# Tuning a nanobody against a bacterial cytochrome c domain

The target was a cytochrome c domain-containing protein from Rhodothalassium salexigens.

Target sequence: MKPRIMTTGLGLAAMIMAAMAGQDGLADARMTDQGGPVRAPETTFRQICTACHAERMAPDDMHARRTMAAPPMNLMSTLIRRKLGNDRQAFVDHVTGFTLAPTADRALAMPRAIRRFGLMPPIQEIDPTLTEADIEAVANWLYDHYDYEAERGALRDHERDHHRP

Starting nanobody, numbered sequentially along the chain: QVQLVETGGGLVQPGGSLKLSCAASGSISDFFMVGWYRQAPGKQRELVATMIRDRVIYSEDSVKGRFTISRDNAKNTVYLQMNSLKPEDTAVYYCNALKMGITNTKYWGQGTQVTVSS

In silico complex, binder last:
Amino acid sequence: MKPRIMTTGLGLAAMIMAAMAGQDGLADARMTDQGGPVRAPETTFRQICTACHAERMAPDDMHARRTMAAPPMNLMSTLIRRKLGNDRQAFVDHVTGFTLAPTADRALAMPRAIRRFGLMPPIQEIDPTLTEADIEAVANWLYDHYDYEAERGALRDHERDHHRP
Amino acid sequence: QVQLVETGGGLVQPGGSLKLSCAASGSISDFFMVGWYRQAPGKQRELVATMIRDRVIYSEDSVKGRFTISRDNAKNTVYLQMNSLKPEDTAVYYCNALKMGITNTKYWGQGTQVTVSS
């Protein structure tokens, strides 16, 4: 019994090109015949990412906090930006790489979040038609979507509430 | 450990319907992604449909509009309603559950045969 898993070593754009440049063709992320143009990143975010990650969750909504399946994305994006020095390229590289190949030692979530939610599965196990370029587009969109300075306040409030059981 | 057992397969004429069930021996919670795969003779196993929580995430193009994945967490059961069956749907169908954790764990059933004969 073998699952049909795309074990494409999809890393950065070059690995997508390996799947794209002919289906053994490897090259051109700008125009690809493996999936056509890059999917609209907001659509991908709302169809795929929000299956588990709320776009935003108020820190004081205890029912939503008890029933959520993954950390809210406003807090996760802001934590990742903070840990990576608020650098776009570092954020995009991390989000893209982690989403395609999650491992515990590369996760930037708080340890309590890992214990509670575990690791997300590789995104292509969720939707095998997503490409690395699609995920890079989502990562760039996420970086721009949240107002980092405003969300830093929300993250600090969340961290203060963490000391309560 | 979770064990998965599929039922509901069988022989059916083209145009017919079947409903597959996948009973889990342990609780399947909102942290499980569940899915159905199928493997026709001589082919690799392919993903048919998946869902996370109550949202259907993926349905393979050839089954869209004909097959519906669903789950009932209270009964620890995943379903695949298969309508308008075609000979090309002949395959062993496998239930899959992925438990998210520090090391993601996949569980597979033993499979149930669906044969659509003309």
């Amino acid at each position: 019994m073998k699952p049909r898993i795309m074990t494409t070593g999809l890393g950065l754009a070059a690995m997508i090109m390996a799947a794209m440049a002919g289906q053994d063709g490897l090259a051109d992320a700008r125009m690809t015949d493996q999936g056509g143009p890059v999917r609209a990143p907001e659509t991908t975010f709302r169809q795929i990412c929000t299956a588990c990650h709320a776009e935003r969750m108020a820190p004081d909504d205890m029912h939503a906090r008890r029933t959520m399946a993954a950390p809210p994305m406003n807090l996760m994006s802001t934590l990742i930006r903070r840990k990576l020095g608020n650098d776009r390229q570092a954020f995009v590289d991390h989000v893209t790489g982690f989403t395609l190949a999650p491992t515990a030692d590369r996760a930037l979530a708080m340890p309590r979040a890992i214990r509670r939610f575990g690791l997300m599965p590789p995104i292509q196990e969720i939707d095998p038609t997503l490409t690395e370029a699609d995920i890079e587009a989502v990562a760039n969109w996420l970086y721009d979507h949240y107002d980092y300075e405003a969300e830093r306040g929300a993250l600090r409030d969340h961290e203060r509430d963490h000391h309560r059981p | 450990q979770v064990q998965l057992v599929e039922t509901g397969g069988g022989l059916v004429q083209p145009g017919g319907s079947l409903k597959l069930s996948c009973a889990a021996s342990g609780s399947i919670s909102d942290f499980f992604m569940v899915g159905w795969y199928r493997q026709a003779p001589g082919k690799q196993r392919e993903l048919v449909a998946t869902m996370i929580r109550d949202r259907v995430i993926y349905s393979e193009d050839s089954v869209k509009g004909r097959f519906t994945i669903s789950r009932d967490n209270a009964k620890n059961t995943v379903y695949l309603q298969m309508n308008s069956l075609k000979p090309e749907d002949t395959a062993v169908y496998y239930c899959n559950a992925l438990k998210m954790g520090i090391t993601n764990t996949k569980y597979w059933g033993q499979g149930t045969q669906v044969t659509v004969s003309s």

All structures and binding outcomes described here are computational predictions, and none has been measured in the lab.

The first step, Met33Leu in the binder's CDR1, was predicted to boost binding. Both side chains rested against target Ile126, but with leucine in place, binder Thr50 also gained a hydrogen bond to that residue's backbone. Leucine is shorter and less flexible than methionine, and its shape may have let this part of the interface settle more closely. The mutation was carried forward.

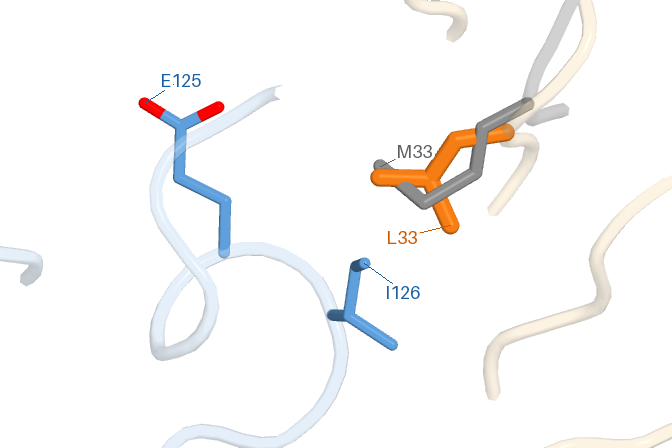
Met33Leu beside target Glu125 and Ile126, with the old side chain in gray, the new one in orange and target residues in blue. Only one of the repeated predictions is pictured each time, with dashes for its possible hydrogen bonds; only those that persist from model to model count as bonds in the text.

Ser29Phe, also in CDR1, left predicted binding about the same. Neither the small serine nor the bulky phenylalanine made a lasting contact with the target, so the added hydrophobic surface apparently found no partner. The binder shifted its pose, and its Lys106 lost a packing contact with target Glu125. Ser29 was kept.

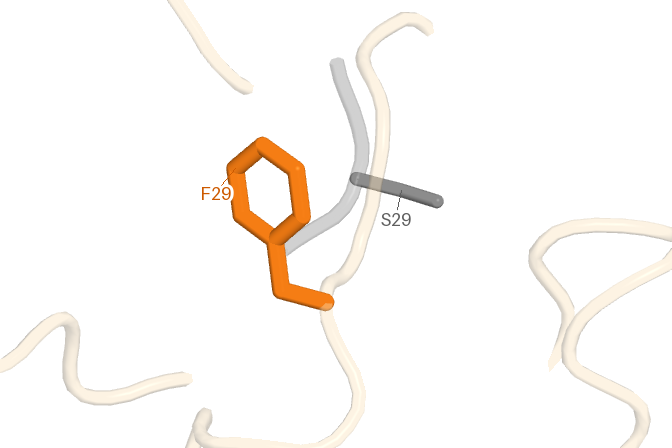
Ser29Phe, with the old binder laid onto the new pose and no target residue near enough to draw.

In CDR2, Tyr58Ile had a negative predicted effect. The tyrosine had lain against Asp127, Pro128 and Thr129 in a target loop, whereas isoleucine made no consistent contact. Binder Thr50 and Ile57 also lost their holds on target Ile126. Aromatic rings pack well against proline, and the shorter isoleucine probably could not reach across this loop. The tyrosine stayed.

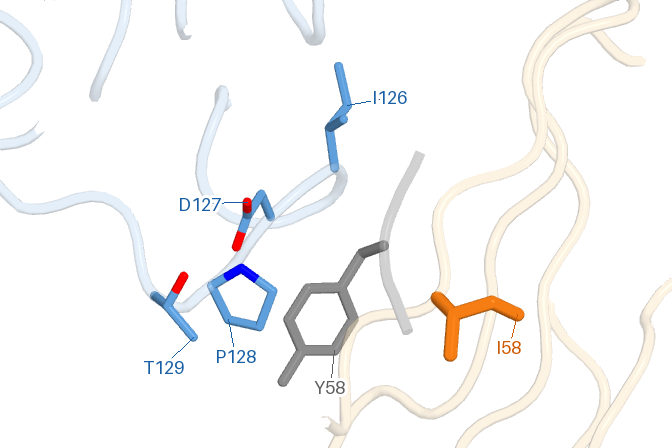
Tyr58Ile with target Ile126, Asp127, Pro128 and Thr129.

The next step, Ile102Leu in CDR3, was predicted to be roughly neutral. Isoleucine only grazed target Ile114, Gly118 and Leu119, and leucine brushed the same residues along with target Ala104. Elsewhere, packing was lost between binder Tyr58 and target Thr129, and between binder Lys106 and target Glu125. With such light contact at position 102, the branching of the side chain seemed to matter little, and the mutation was not adopted.

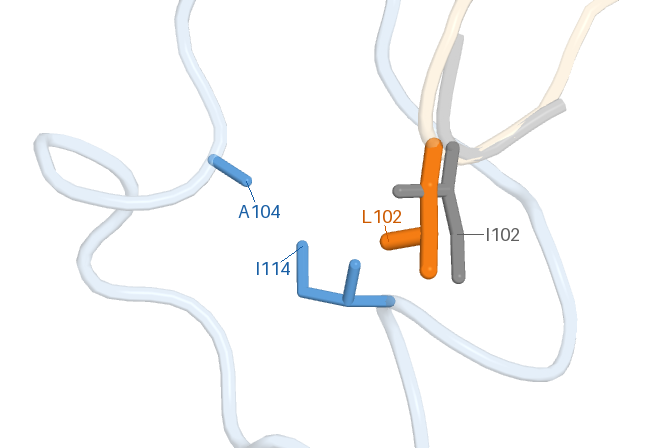
Ile102Leu near target Ala104 and Ile114.

Ile57Phe in CDR2 was predicted to diminish binding sharply. The isoleucine had sat against target Ile126, but the mutant could not be placed on the target with confidence. A rigid ring may have been too bulky here, although there were no trustworthy contacts to confirm it. The best design so far still carried only Met33Leu.

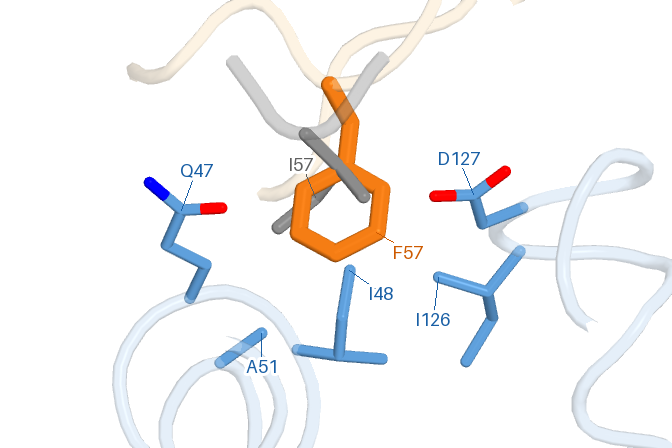
Ile57Phe among target Gln47, Ile48, Ala51, Ile126 and Asp127.

For Ile52Leu, another CDR2 mutation, the predicted effect was positive. Leucine occupied the same nonpolar patch as isoleucine, formed by target Ala51, Cys52 and Ile126. The gains appeared around it: binder Leu33 now also reached target Pro121 and Glu125, and binder Arg53 formed a hydrogen bond to the backbone of target Ala51. Moving the side chain's branch one carbon outward may have helped its neighbors seat themselves. Leu52 joined Leu33 in the best design so far.

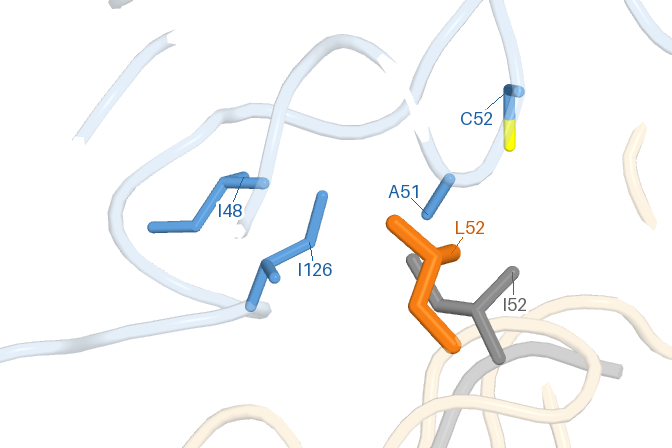
Ile52Leu with target Ile48, Ala51, Cys52 and Ile126.

At the same position, Leu52Gln had a strongly negative predicted effect. Where leucine had nestled against target Ala51, Cys52 and Ile126, glutamine yielded no reliable binding arrangement. The two are similar in size, so polarity was the likelier problem, since burying an amide is costly unless it finds hydrogen-bond partners. Leucine was retained.

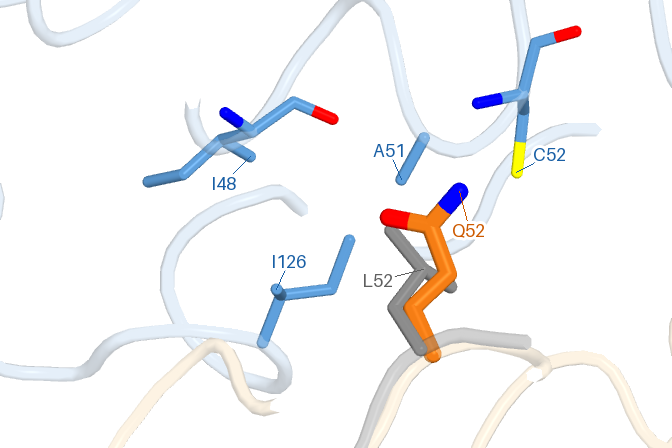
Leu52Gln laid onto the earlier design's pose, with target Ile48, Ala51, Cys52 and Ile126.

Back in CDR1, Leu33Ile was predicted to diminish binding greatly. Leucine had touched target Pro121, Glu125 and Ile126, while the isoleucine variant's position on the target was uncertain. Because the two residues are isomers, the result pointed to shape: isoleucine branches right beside the backbone, which neither methionine nor leucine does. Leu33 remained.

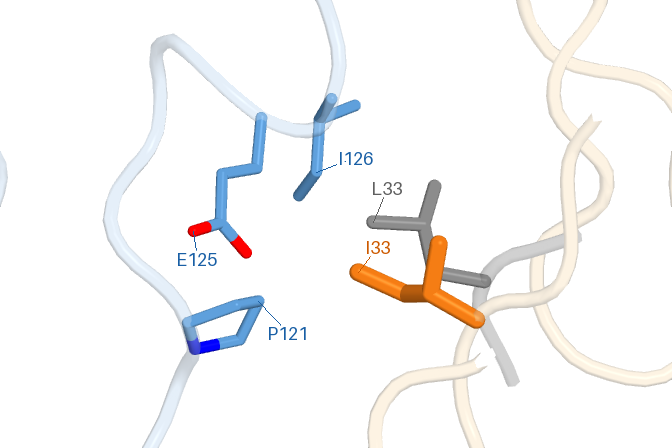
Leu33Ile beside target Pro121, Glu125 and Ile126.

Arg55Thr in CDR2 brought a large drop in predicted binding. The arginine had gripped a target helix, hydrogen-bonding to the backbone of Arg46, Gln47 and Thr50 and to the Thr50 side chain while leaning on Ala51. Threonine, probably too short to span the gap, kept none of this, and the pose moved. Binder Leu52 picked up packing with target Ile48, and binder Arg53 with target Ala51. However, binder Leu33 lost target Pro121 and Glu125, and binder Thr50 lost its bond to target Ile126. The mutation was discarded.

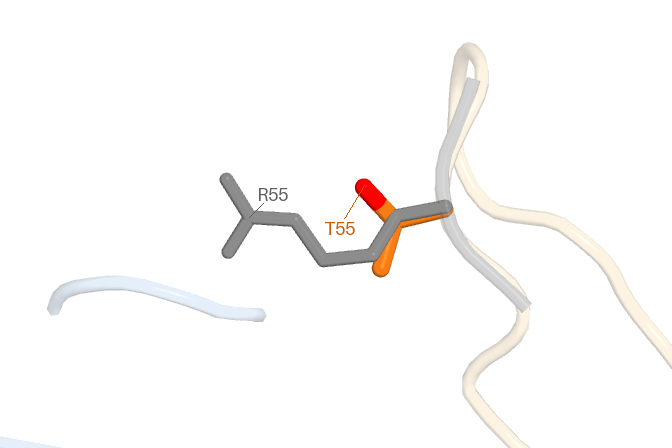
Arg55Thr, with the old binder overlaid on the new pose and no target residue within drawing range.

The predicted effect of Asn104Asp in CDR3 was strongly negative. Asparagine had hydrogen-bonded to the backbone of target Leu119, whereas aspartate had no stable contact. Binder Phe32 also came away from target Ala69, and binder Leu33 from target Pro121 and Glu125. An amide can donate a hydrogen bond to a backbone carbonyl and a charged carboxylate cannot, which plausibly explained the loss. Asn104 was kept.

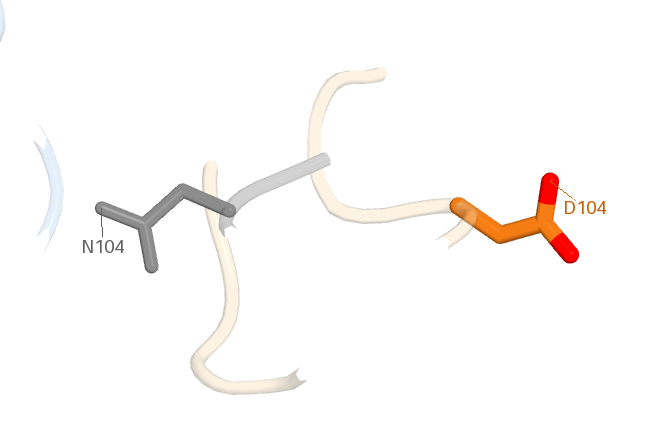
Asn104Asp, with the old binder superimposed on the new pose and no target residue close enough to show.

Ile57Tyr in CDR2 was predicted to diminish binding. Isoleucine had by now bridged target Ile48 and Ile126. Tyrosine kept Ile48, gave up Ile126 and reached target Gln47 and Asp127, hydrogen-bonding to the latter. Meanwhile, binder Phe32 traded target Ala69 for Cys52 and Ile126, and binder Leu33 lost target Pro121 and Glu125. As with phenylalanine, a ring seemed to disturb the fit, and the new hydrogen bond evidently did not make up for it. Isoleucine stayed.

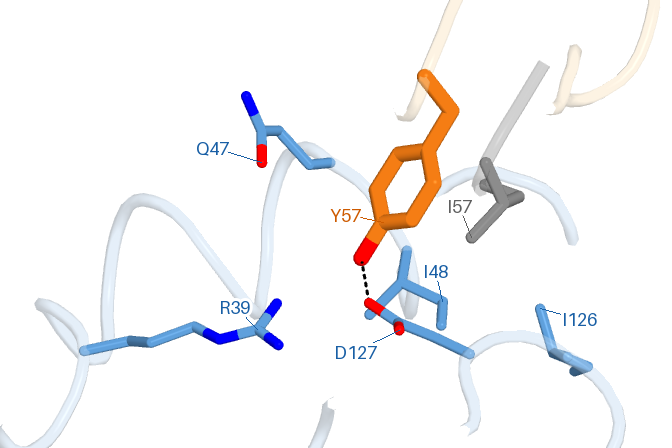
Ile57Tyr among target Arg39, Gln47, Ile48, Ile126 and Asp127.

With Asn104Ser in CDR3, predicted binding fell steeply. Serine only skimmed target Leu119 and Pro121, without asparagine's hydrogen bond to the Leu119 backbone. Binder Phe32 and Leu33 lost the same contacts as they had with aspartate. Since serine is neutral, an unwanted charge could not explain both results, and the position appeared to need asparagine's reach as well as its donor group. The best design so far was unchanged.

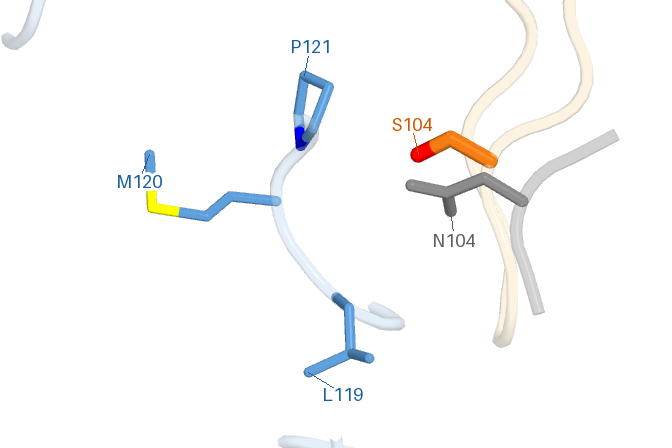
Asn104Ser with target Leu119, Met120 and Pro121.

Met100Arg, also in CDR3, was predicted to boost binding. Methionine had rested on target Pro121. Arginine instead lay against target Phe117 and hydrogen-bonded to the backbones of both Phe117 and Ala69. Its long side chain ends in a group rich in hydrogen-bond donors, which probably helped by tying the binder to two separate stretches of the target. Arg100 was carried forward with Leu33 and Leu52.

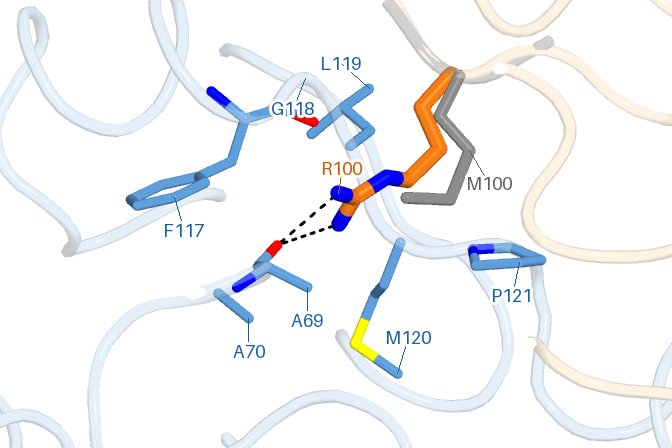
Met100Arg with target Ala69, Ala70 and the stretch from Phe117 to Pro121.

In CDR1, Phe32Lys made little difference to predicted binding. Phenylalanine had pressed against target Ala69, which lysine contacted only faintly, while binder Arg100 gained packing with target Gly118. Either the ring contributed little or the gain offset its loss. The best design so far kept Phe32.

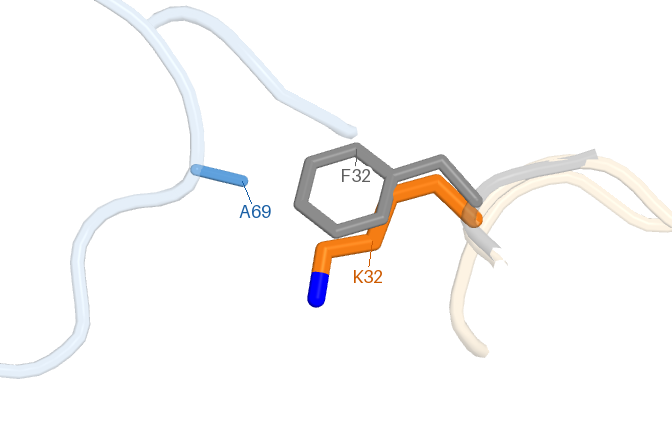
Phe32Lys near target Ala69, with the old binder laid onto the new pose.

Arg55Lys in CDR2 had a negative predicted effect. Lysine preserved the hydrogen bonds to the backbone of target Arg46 and Gln47 and lay against Gln47, but it lost arginine's bonds to target Thr50 and its contact with target Ala51. Positive charge alone was apparently not enough, as arginine's broad guanidinium group can engage more of the helix than lysine's amine. Arginine was retained.

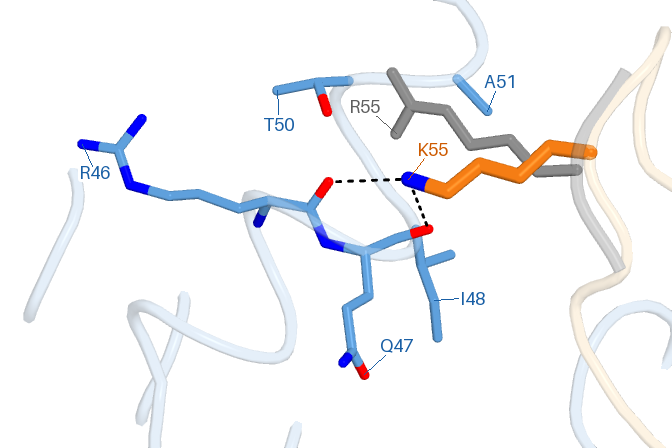
Arg55Lys beside target Arg46, Gln47, Ile48, Thr50 and Ala51.

Lys106Asp in CDR3 was predicted to diminish binding severely. Lysine had formed a salt bridge with target Glu125, and aspartate found no lasting partner. Binder Phe32 also moved from target Ala69 to Pro121. Reversing the charge removed an attraction and may have added repulsion from the glutamate, and the mutation was dropped.

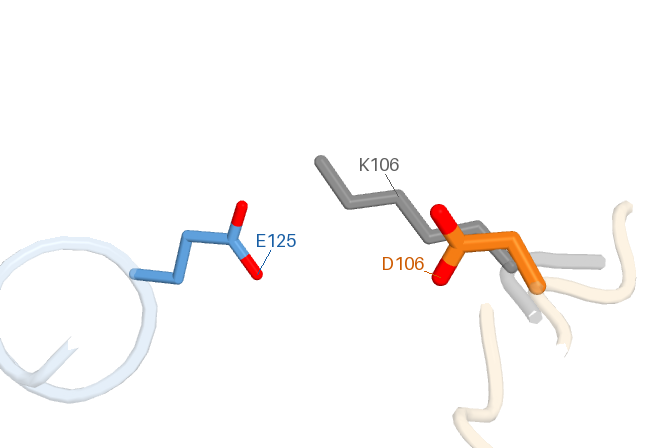
Lys106Asp with target Glu125.

The best design overall combined Met33Leu, Ile52Leu and Met100Arg. It was predicted to bind far better than the starting nanobody, and its interface was modelled with confidence.

Final sequence: QVQLVETGGGLVQPGGSLKLSCAASGSISDFFLVGWYRQAPGKQRELVATMLRDRVIYSEDSVKGRFTISRDNAKNTVYLQMNSLKPEDTAVYYCNALKRGITNTKYWGQGTQVTVSS

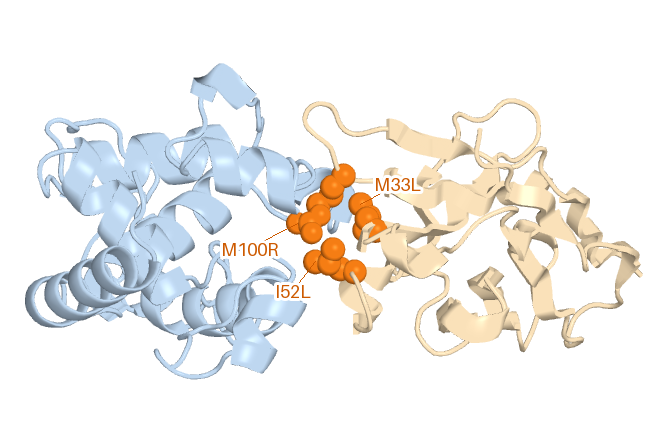
The whole final complex, with the target in pale blue, the binder in pale orange and the side chains that differ from the start as orange spheres.

Against this target, the predictions favor a closely fitted aliphatic center around target Ile126. That means leucine at binder position 33, reaching toward target Pro121 and Glu125, leucine at 52, against target Ala51 and Cys52, and isoleucine at 57, against target Ile48. Beside this center, they favor tyrosine at 58 across the loop containing target Pro128. Binder Leu47 and Leu98 added packing on target prolines, and binder Thr50, Arg53 and Gly101 bonded to the target's backbone, though none of these was varied.

Around the center, the predictions favor polar side chains with the reach to meet specific partners. Binder Arg55 holds the target helix from Arg46 to Ala51, Arg100 spans the backbones of target Ala69 and Phe117, Asn104 bonds to the backbone of target Leu119 and Met120, and Lys106 pairs with target Glu125. The mutations tried at binder positions 29, 32 and 102 made little predicted difference.

The changes to avoid, by the same predictions, are isoleucine at binder position 33 or 58, a polar amide at 52, an aromatic ring at 57, threonine or lysine at 55, aspartate or serine at 104, and a negative charge at 106. Even leucine and isoleucine should not be treated as interchangeable at the center of this interface.